# Changing a minibinder against a Peptidase M15C domain-containing protein

The target was a Peptidase M15C domain-containing protein.

Target sequence: MSLNREQAAFLQHVAELIRKAPEYGLLLTAGELYRTPEQQALHIKNGRSKTMNSRHLDRMAVDLNFFEIGPDHSLKLVYDGDGVRRLGAFWESLDPANRWGGNWSSFKDTPHFERGKSPGSPSAVA

Starting binder sequence: MTIQELLDLAKARAETGEPFTIEERKSFKRQFKALTKGLPPSEELERAYNILNRAMGLPPYRFY

Backbone model:
């Protein structure tokens, strides 16, 4: 599958994720979608990152913020919970290439949703 | 202190809903740099850095 077809599939799955979240009691806001090569280089220079290998560079990752709605209609940021775990499982059910950061053993990252590299897929930094 | 403990502190701080101060962000960045000094580049360290940055920039700028 070409990089652009993978990016399109990813975006369709993000749309499904956004529509699913209310069923699990969550309101979403967007975090980082795309990081330019210049932003990535700045992160490395400032000690914020040790590598140029990021799925955000390929537009194949999104970071989302999760909010639960309280009885007073206030929003509470959450990093975990049943709704978050169900949403992560839903993401991974959409495609074998989809990876939810909440399942990672080294630095669990529940806001992070990505499509991993398939064998033979081109890198954005080719 | 471990990298995971630093990330957990940043997440707990973000969950308060109060904006991070400039001094707090500098402190978290210095601690991360110290904990990662001398480590080779890796996807795991990229994840840790992204987690830290996200925690420090998210809730106060998006919900008031």
């Amino acid at each position: 599958m070409s990089l652009n077809r993978e990016q399109a599939a990813f975006l369709q799955h993000v749309a499904e994720l956004i529509r699913k979240a209310p069923e699990y009691g969550l309101l979403l806001t967007a975090g980082e979608l795309y990081r330019t090569p210049e932003q990535q280089a700045l992160h490395i220079k400032n000690g914020r990152s040790k590598t140029m290998n990021s799925r955000h560079l390929d537009r194949m990752a999104v970071d989302l913020n999760f909010f639960e709605i309280g009885p007073d209609h206030s929003l509470k940021l959450v990093y975990d919970g049943d709704g978050v775990r169900r949403l992560g499982a839903f993401w991974e059910s959409l495609d074998p290439a989809n990876r939810w950061g909440g399942n990672w053993s080294s630095f669990k990252d529940t806001p992070h949703f990505e499509r991993g590299k398939s064998p033979g897929s081109p890198s954005a930094v080719a | 202190m471990t990298i995971q403990e630093l990330l957990d502190l940043a997440k707990a701080r973000a969950e308060t809903g109060e904006p991070f101060t400039i001094e707090e962000r500098k402190s978290f960045k210095r601690q991360f740099k110290a904990l990662t000094k001398g480590l080779p580049p890796s996807e795991e360290l990229e994840r840790a850095y992204n987690i830290l940055n996200r925690a420090m920039g998210l809730p106060p700028y998006r919900f008031y």

All structures and binding effects described here were predicted by computation, and none is an experimental finding.

Trial 1. With Y49H+I51D included, the binder was predicted to fall far behind the starting design, which remained the incumbent. Both positions lay in the binder's helix 3. Y49 had hydrogen-bonded to and packed against target R48, while I51 had rested on target F107 and D109. The variant could not be placed reliably on the target. An aspartate at 51 would remove nonpolar surface and bring a negative charge near target D109, a plausible penalty, though the two changes were not separated.

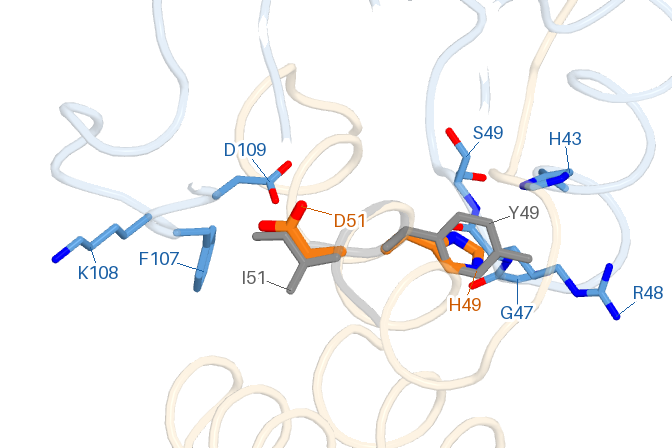
Y49H+I51D laid onto the earlier design's pose near target R48, F107 and D109, with old side chains gray, new ones orange and target residues blue. Each close-up shows one of several predicted models, with close polar atoms joined by dashes; the text counts only contacts that most of the models share.

Trial 2. The binder was changed by E15Q, and predicted binding improved. In helix 1, E15 had packed against target Y79. Q15 kept that contact and added a hydrogen bond to the backbone of target L77, a strand residue. Glutamine's amide can donate a hydrogen bond where a charged glutamate cannot, which may explain the gain. The pose also shifted, costing binder E46 its salt bridge to target R35 and its hydrogen bond to target Q40. Even so, the variant became the incumbent.

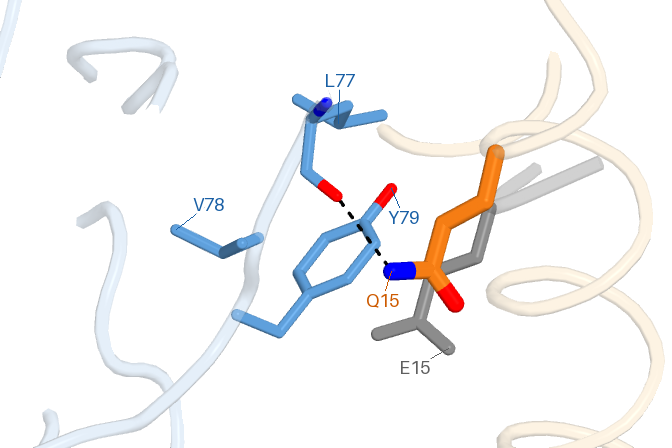
E15Q beside target L77, V78 and Y79.

Trial 3. Against the target, the Y49H variant was predicted to perform worse than the incumbent and was dropped. Y49 had packed against target R48, whereas H49 found no lasting contact and the pose moved. In this setting, the smaller ring apparently could not replace tyrosine against the arginine.

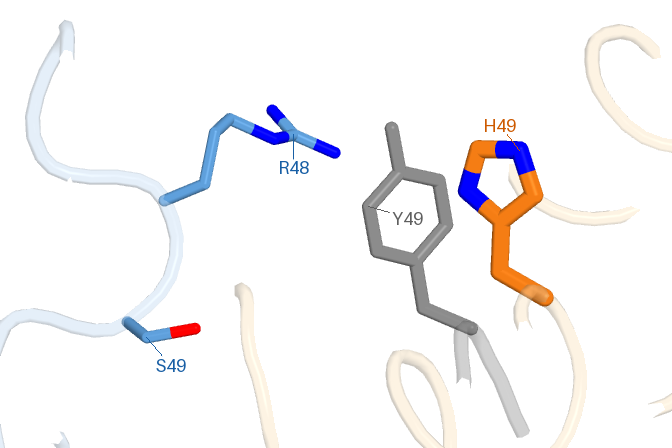
Y49H with target R48 and S49.

Trial 4. With E46D+L58V included, the binder was expected to outbind the incumbent, and both changes were carried forward. In helix 3, E46 had hydrogen-bonded to target S49. D46 kept that bond, packed against target S49 and K50, and added hydrogen bonds to target T51 and the backbone of K50 and T51. The shorter side chain seemed to hold its carboxylate at a good distance for this loop. In the binder's loop after helix 3, L58 had only grazed target N65, L77 and Y79, while V58 settled against L77. The pose shifted, and binder Y61 gained packing on target L75. Neither change could be credited alone.

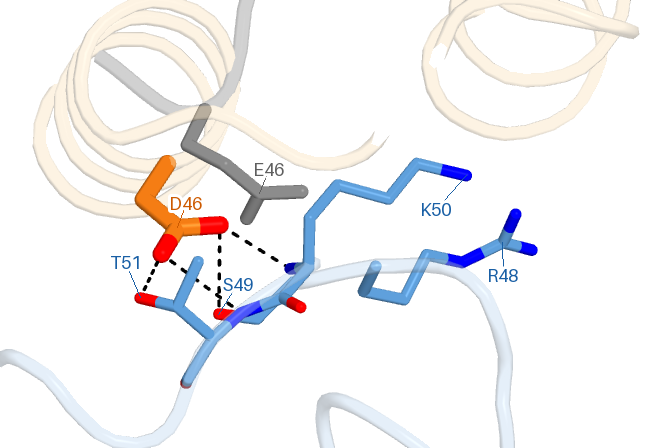
E46D beside target R48, S49, K50 and T51.

Trial 5. The binder was changed by K11E+R47A+I51R+V58L, and predicted binding was severely impaired. In helix 1, K11 had packed on target Y79. In helix 3, R47 had lain against target W104 and hydrogen-bonded to the backbone of target S106, and I51 had covered target F107 and D109. V58 had met target L77. No credible pose emerged. Alanine could supply neither the reach nor the bond of R47, and arginine at 51 put a charge beside an aromatic ring, but any of the four changes might have contributed.

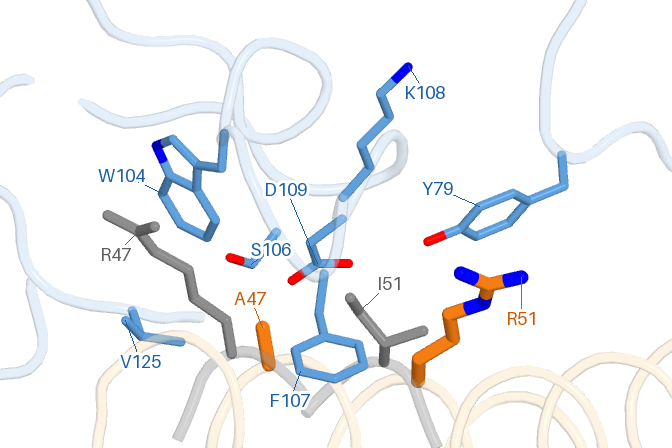
R47A and I51R near target W104, S106, F107 and D109.

Trial 6. The K11Y+D46S variant was predicted to perform far worse than the incumbent. Y11 still packed on target Y79, as K11 had. S46, however, kept none of the aspartate's steady contacts with target S49, K50 and T51. The pose shifted, and binder Y61 came away from target L77. The contacts pointed toward position 46, where a short, neutral hydroxyl may be a poor substitute for a carboxylate, although K11Y was not ruled out.

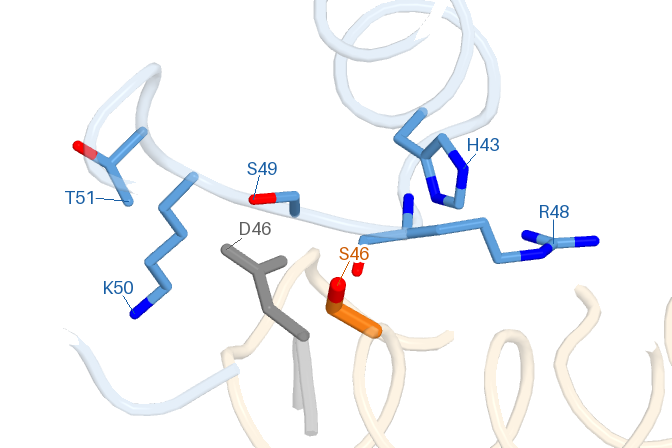
D46S with target S49, K50 and T51.

Trial 7. Carrying E44Y+Y49W, the binder was expected to underperform the incumbent by a wide margin. In helix 3, E44 had packed against target S106 and Y49 against target R48. The variant's placement was too uncertain to assign contacts. Both changes added bulk facing target loops, so crowding was one possible cause.

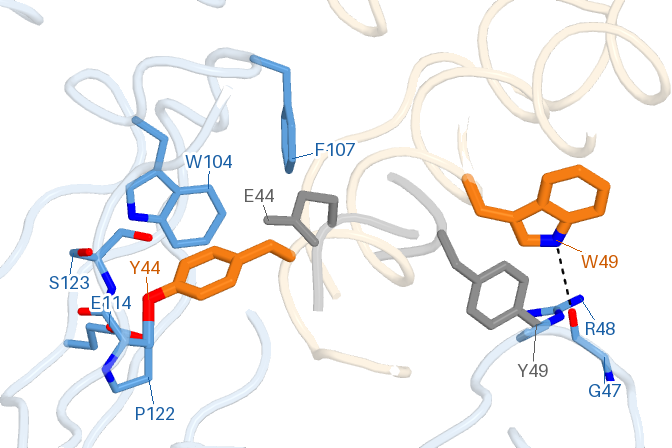
E44Y and Y49W near target G47, R48, W104 and F107.

Trial 8. The binder was changed by A14V+P41Y+D46Q+A48I, and predicted binding fell steeply. A14 in helix 1 had brushed target L77 and Y79, and P41, in the loop before helix 3, had packed on target K50. D46 had bonded to the target's S49–T51 stretch, and A48 in helix 3 had sat against target F107. No dependable pose was found. Every replacement was larger, and D46Q also removed a charge, so poor fit and lost hydrogen bonds were both plausible.

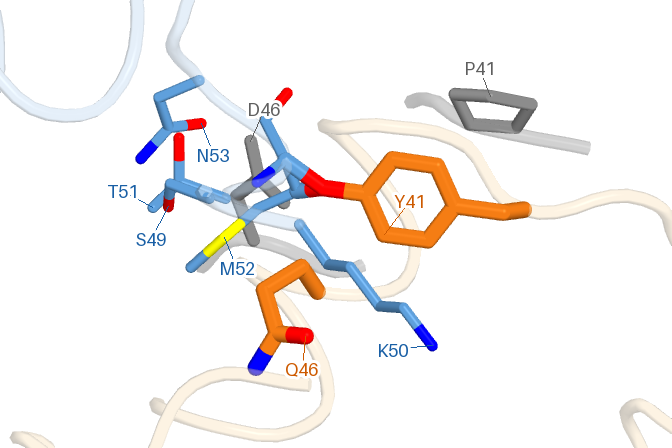
P41Y and D46Q near target S49, K50, T51 and N53.

Trial 9. The N53D+R54K variant was predicted to perform on par with the incumbent and was not adopted. In the binder's helix 3, neither N53 nor D53 held a steady target contact. R54 had packed on target D63 and P111 and formed salt bridges with target D63 and D109. K54 lost the P111 contact but kept the rest, and binder E44 gained packing on target F107. Either positive side chain appeared able to serve this acidic patch.

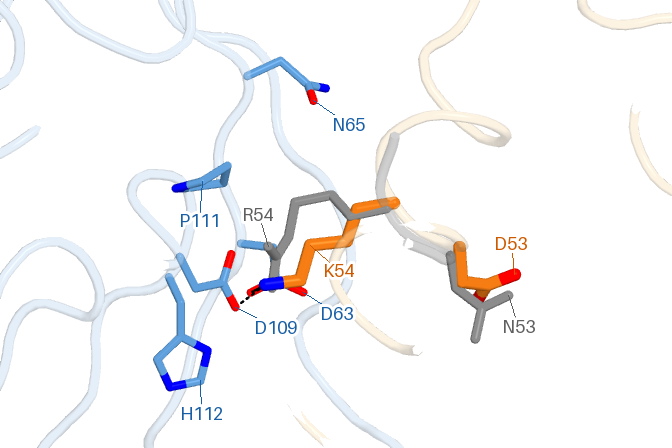
N53D+R54K with target D63, D109 and P111.

Trial 10. With K29Y+R47Q+Y49E+I51W included, the binder was expected to trail the incumbent badly. K29 in helix 2 had only skimmed target R48, on which Y49 had packed. R47 had engaged target W104 and S106, and I51 had met target F107 and D109. The model gave no trustworthy pose. Tryptophan may have been too large for position 51 and glutamine too short for 47, but the individual effects remained unknown.

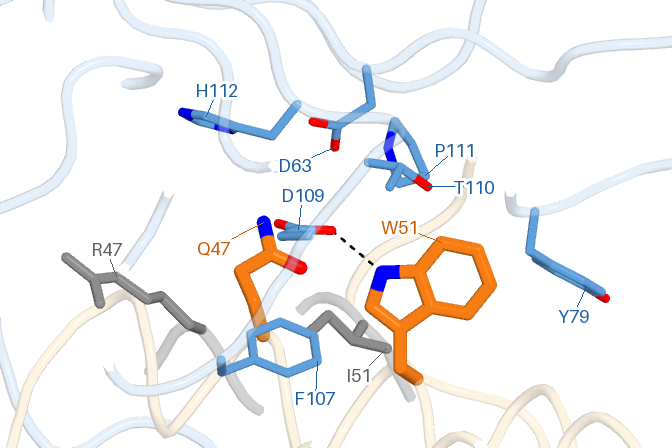
R47Q and I51W near target F107, D109 and P111.

Trial 11. The binder was changed by Q4L+I51N, and a large loss of binding was predicted. Q4 in helix 1 and I51 in helix 3 had both packed on target F107, with I51 also touching target D109. The variant lacked a well-defined pose. A polar asparagine would probably cover the phenyl ring less well than isoleucine, though Q4L altered the same patch and could have shared the blame.

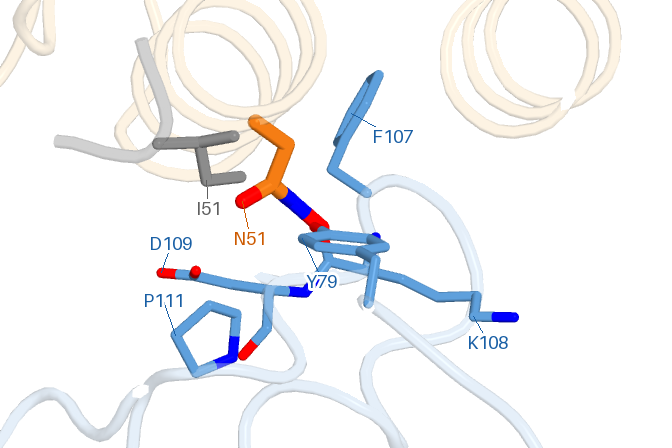
I51N near target F107, K108 and D109.

Trial 12. Against the target, the R47I+Y61F variant was predicted to match the incumbent, which was retained. I47 still packed on target W104 but could not make the arginine's hydrogen bond to the backbone of target S106. In the binder's C-terminal loop, F61 packed on target F67, L75 and L77 just as Y61 had, suggesting that these contacts did not need the hydroxyl. Binder E44 gained packing on target F107.

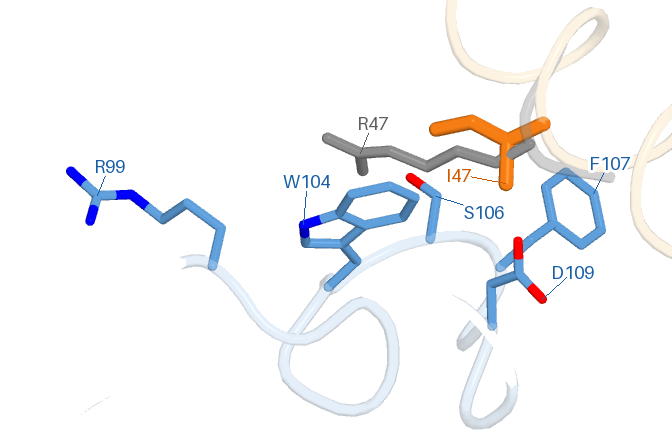
R47I with target W104, S106 and F107.

Trial 13. With R47I as its only change, the binder was expected to underperform the incumbent. Packing on target W104 again survived and binder E44 again reached target F107, but the hydrogen bond to the backbone of target S106 was gone. That loss was the likely cost. Comparison with trial 12 implied that Y61F had offset it, for reasons the contacts did not reveal.

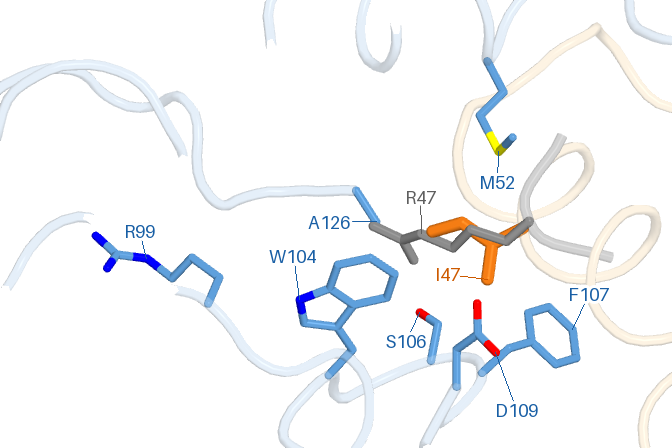
R47I near target W104, S106, F107 and D109.

Trial 14. The binder was changed by R54W, and predicted binding was greatly impaired. R54 had paired with target D63, in a strand, and target D109, in a loop, while also packing on target P111. With tryptophan, no convincing pose remained. Since lysine had been tolerated in trial 9, the position probably needed a positive charge on a flexible side chain, which a bulky neutral ring could not offer.

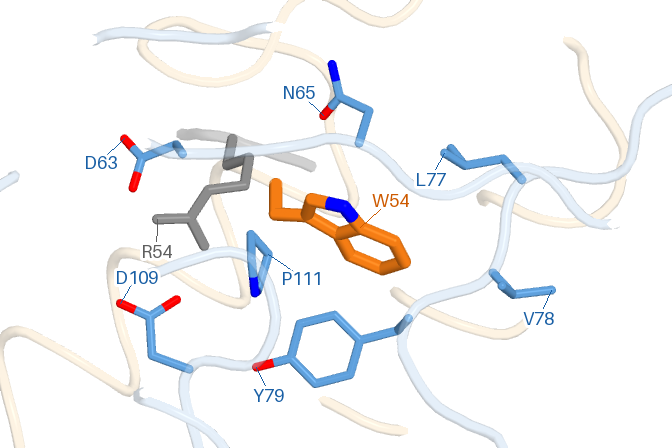
R54W near target D63, D109 and P111.

Trial 15. The I51V+V58L variant was predicted to perform much worse than the incumbent. V51 kept the contact with target D109 but no longer reached target F107. L58 packed on target L77, as V58 had, and also on target N65. Binder R47 lost its hydrogen bond to the backbone of target S106, while binder E44 gained a hydrogen bond to S106 and packing on F107. Shortening position 51 may have loosened the hold on this target loop, but V58L also undid part of trial 4, so the cause was not isolated.

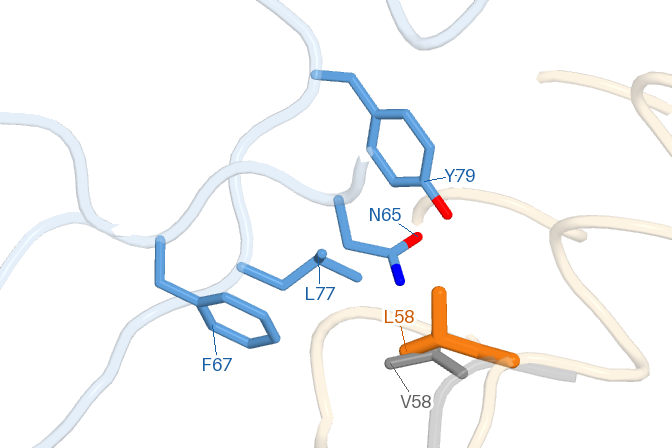
V58L with target N65, F67, L77 and Y79.

Trial 16. With Y49H+N53D+R54K+Y61D included, the binder was predicted to outbind the incumbent, and it took its place. H49 packed on target R48, as Y49 had, and added hydrogen bonds to the backbone of target G47 and R48. Binder D53, whose asparagine predecessor had no steady partner, now packed on R48 and formed a salt bridge with it. K54 kept the salt bridges to target D63 and D109 but not the packing on P111. D61 gave up the tyrosine's contacts with target F67, L75 and L77. Elsewhere, binder N50 gained a hydrogen bond to target R48, and binder E43 gained one to target N53. Y49H had hurt an earlier incumbent and N53D+R54K had been neutral, so the gain seemed to depend on the combination, perhaps through a polar network around R48. Y61D was never tried alone, and its role was unclear.

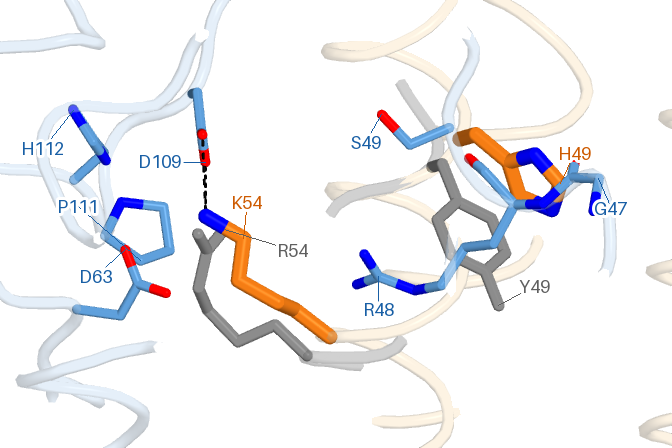
Y49H and R54K with target G47, R48, D63 and D109.

The design from trial 16 was the best overall. It carried E15Q+E46D+Y49H+N53D+R54K+L58V+Y61D, had a confidently modelled interface, and was predicted to bind far better than the starting design.

Final binder sequence: MTIQELLDLAKARAQTGEPFTIEERKSFKRQFKALTKGLPPSEELDRAHNILDKAMGVPPDRFY

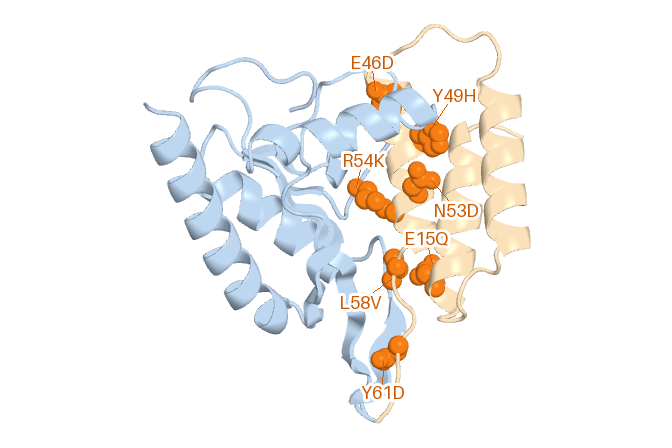
The whole final complex, with the target pale blue, the binder pale orange and side chains that differ from the start shown as orange spheres.

The predictions favored a binder whose helix 3 carried most of the interface. They favored a positive side chain, lysine or arginine, at binder position 54 against target D63 and D109, and arginine at 47 to lie on target W104 and bond to the backbone of S106. Target F107 was covered by binder I3, Q4, L7, R47, A48 and I51. Isoleucine was the safest choice at 51, since every variant that replaced it fared far worse, although each carried other changes.

Along the target's G47–T51 loop, the predictions favored polar partners: aspartate at binder position 46 for S49, K50 and T51, and binder H49, N50 and D53 together around R48. Near target L77, they favored a hydrogen-bond donor such as glutamine at 15, and the best design kept a compact valine at 58. An aromatic residue at 61 was dispensable in the final combination.

The predictions argued against tryptophan at 54, isoleucine alone at 47, and histidine at 49 without its accompanying changes. Less directly, they argued against replacing D46 with serine or glutamine, and against enlarging several interface side chains at once.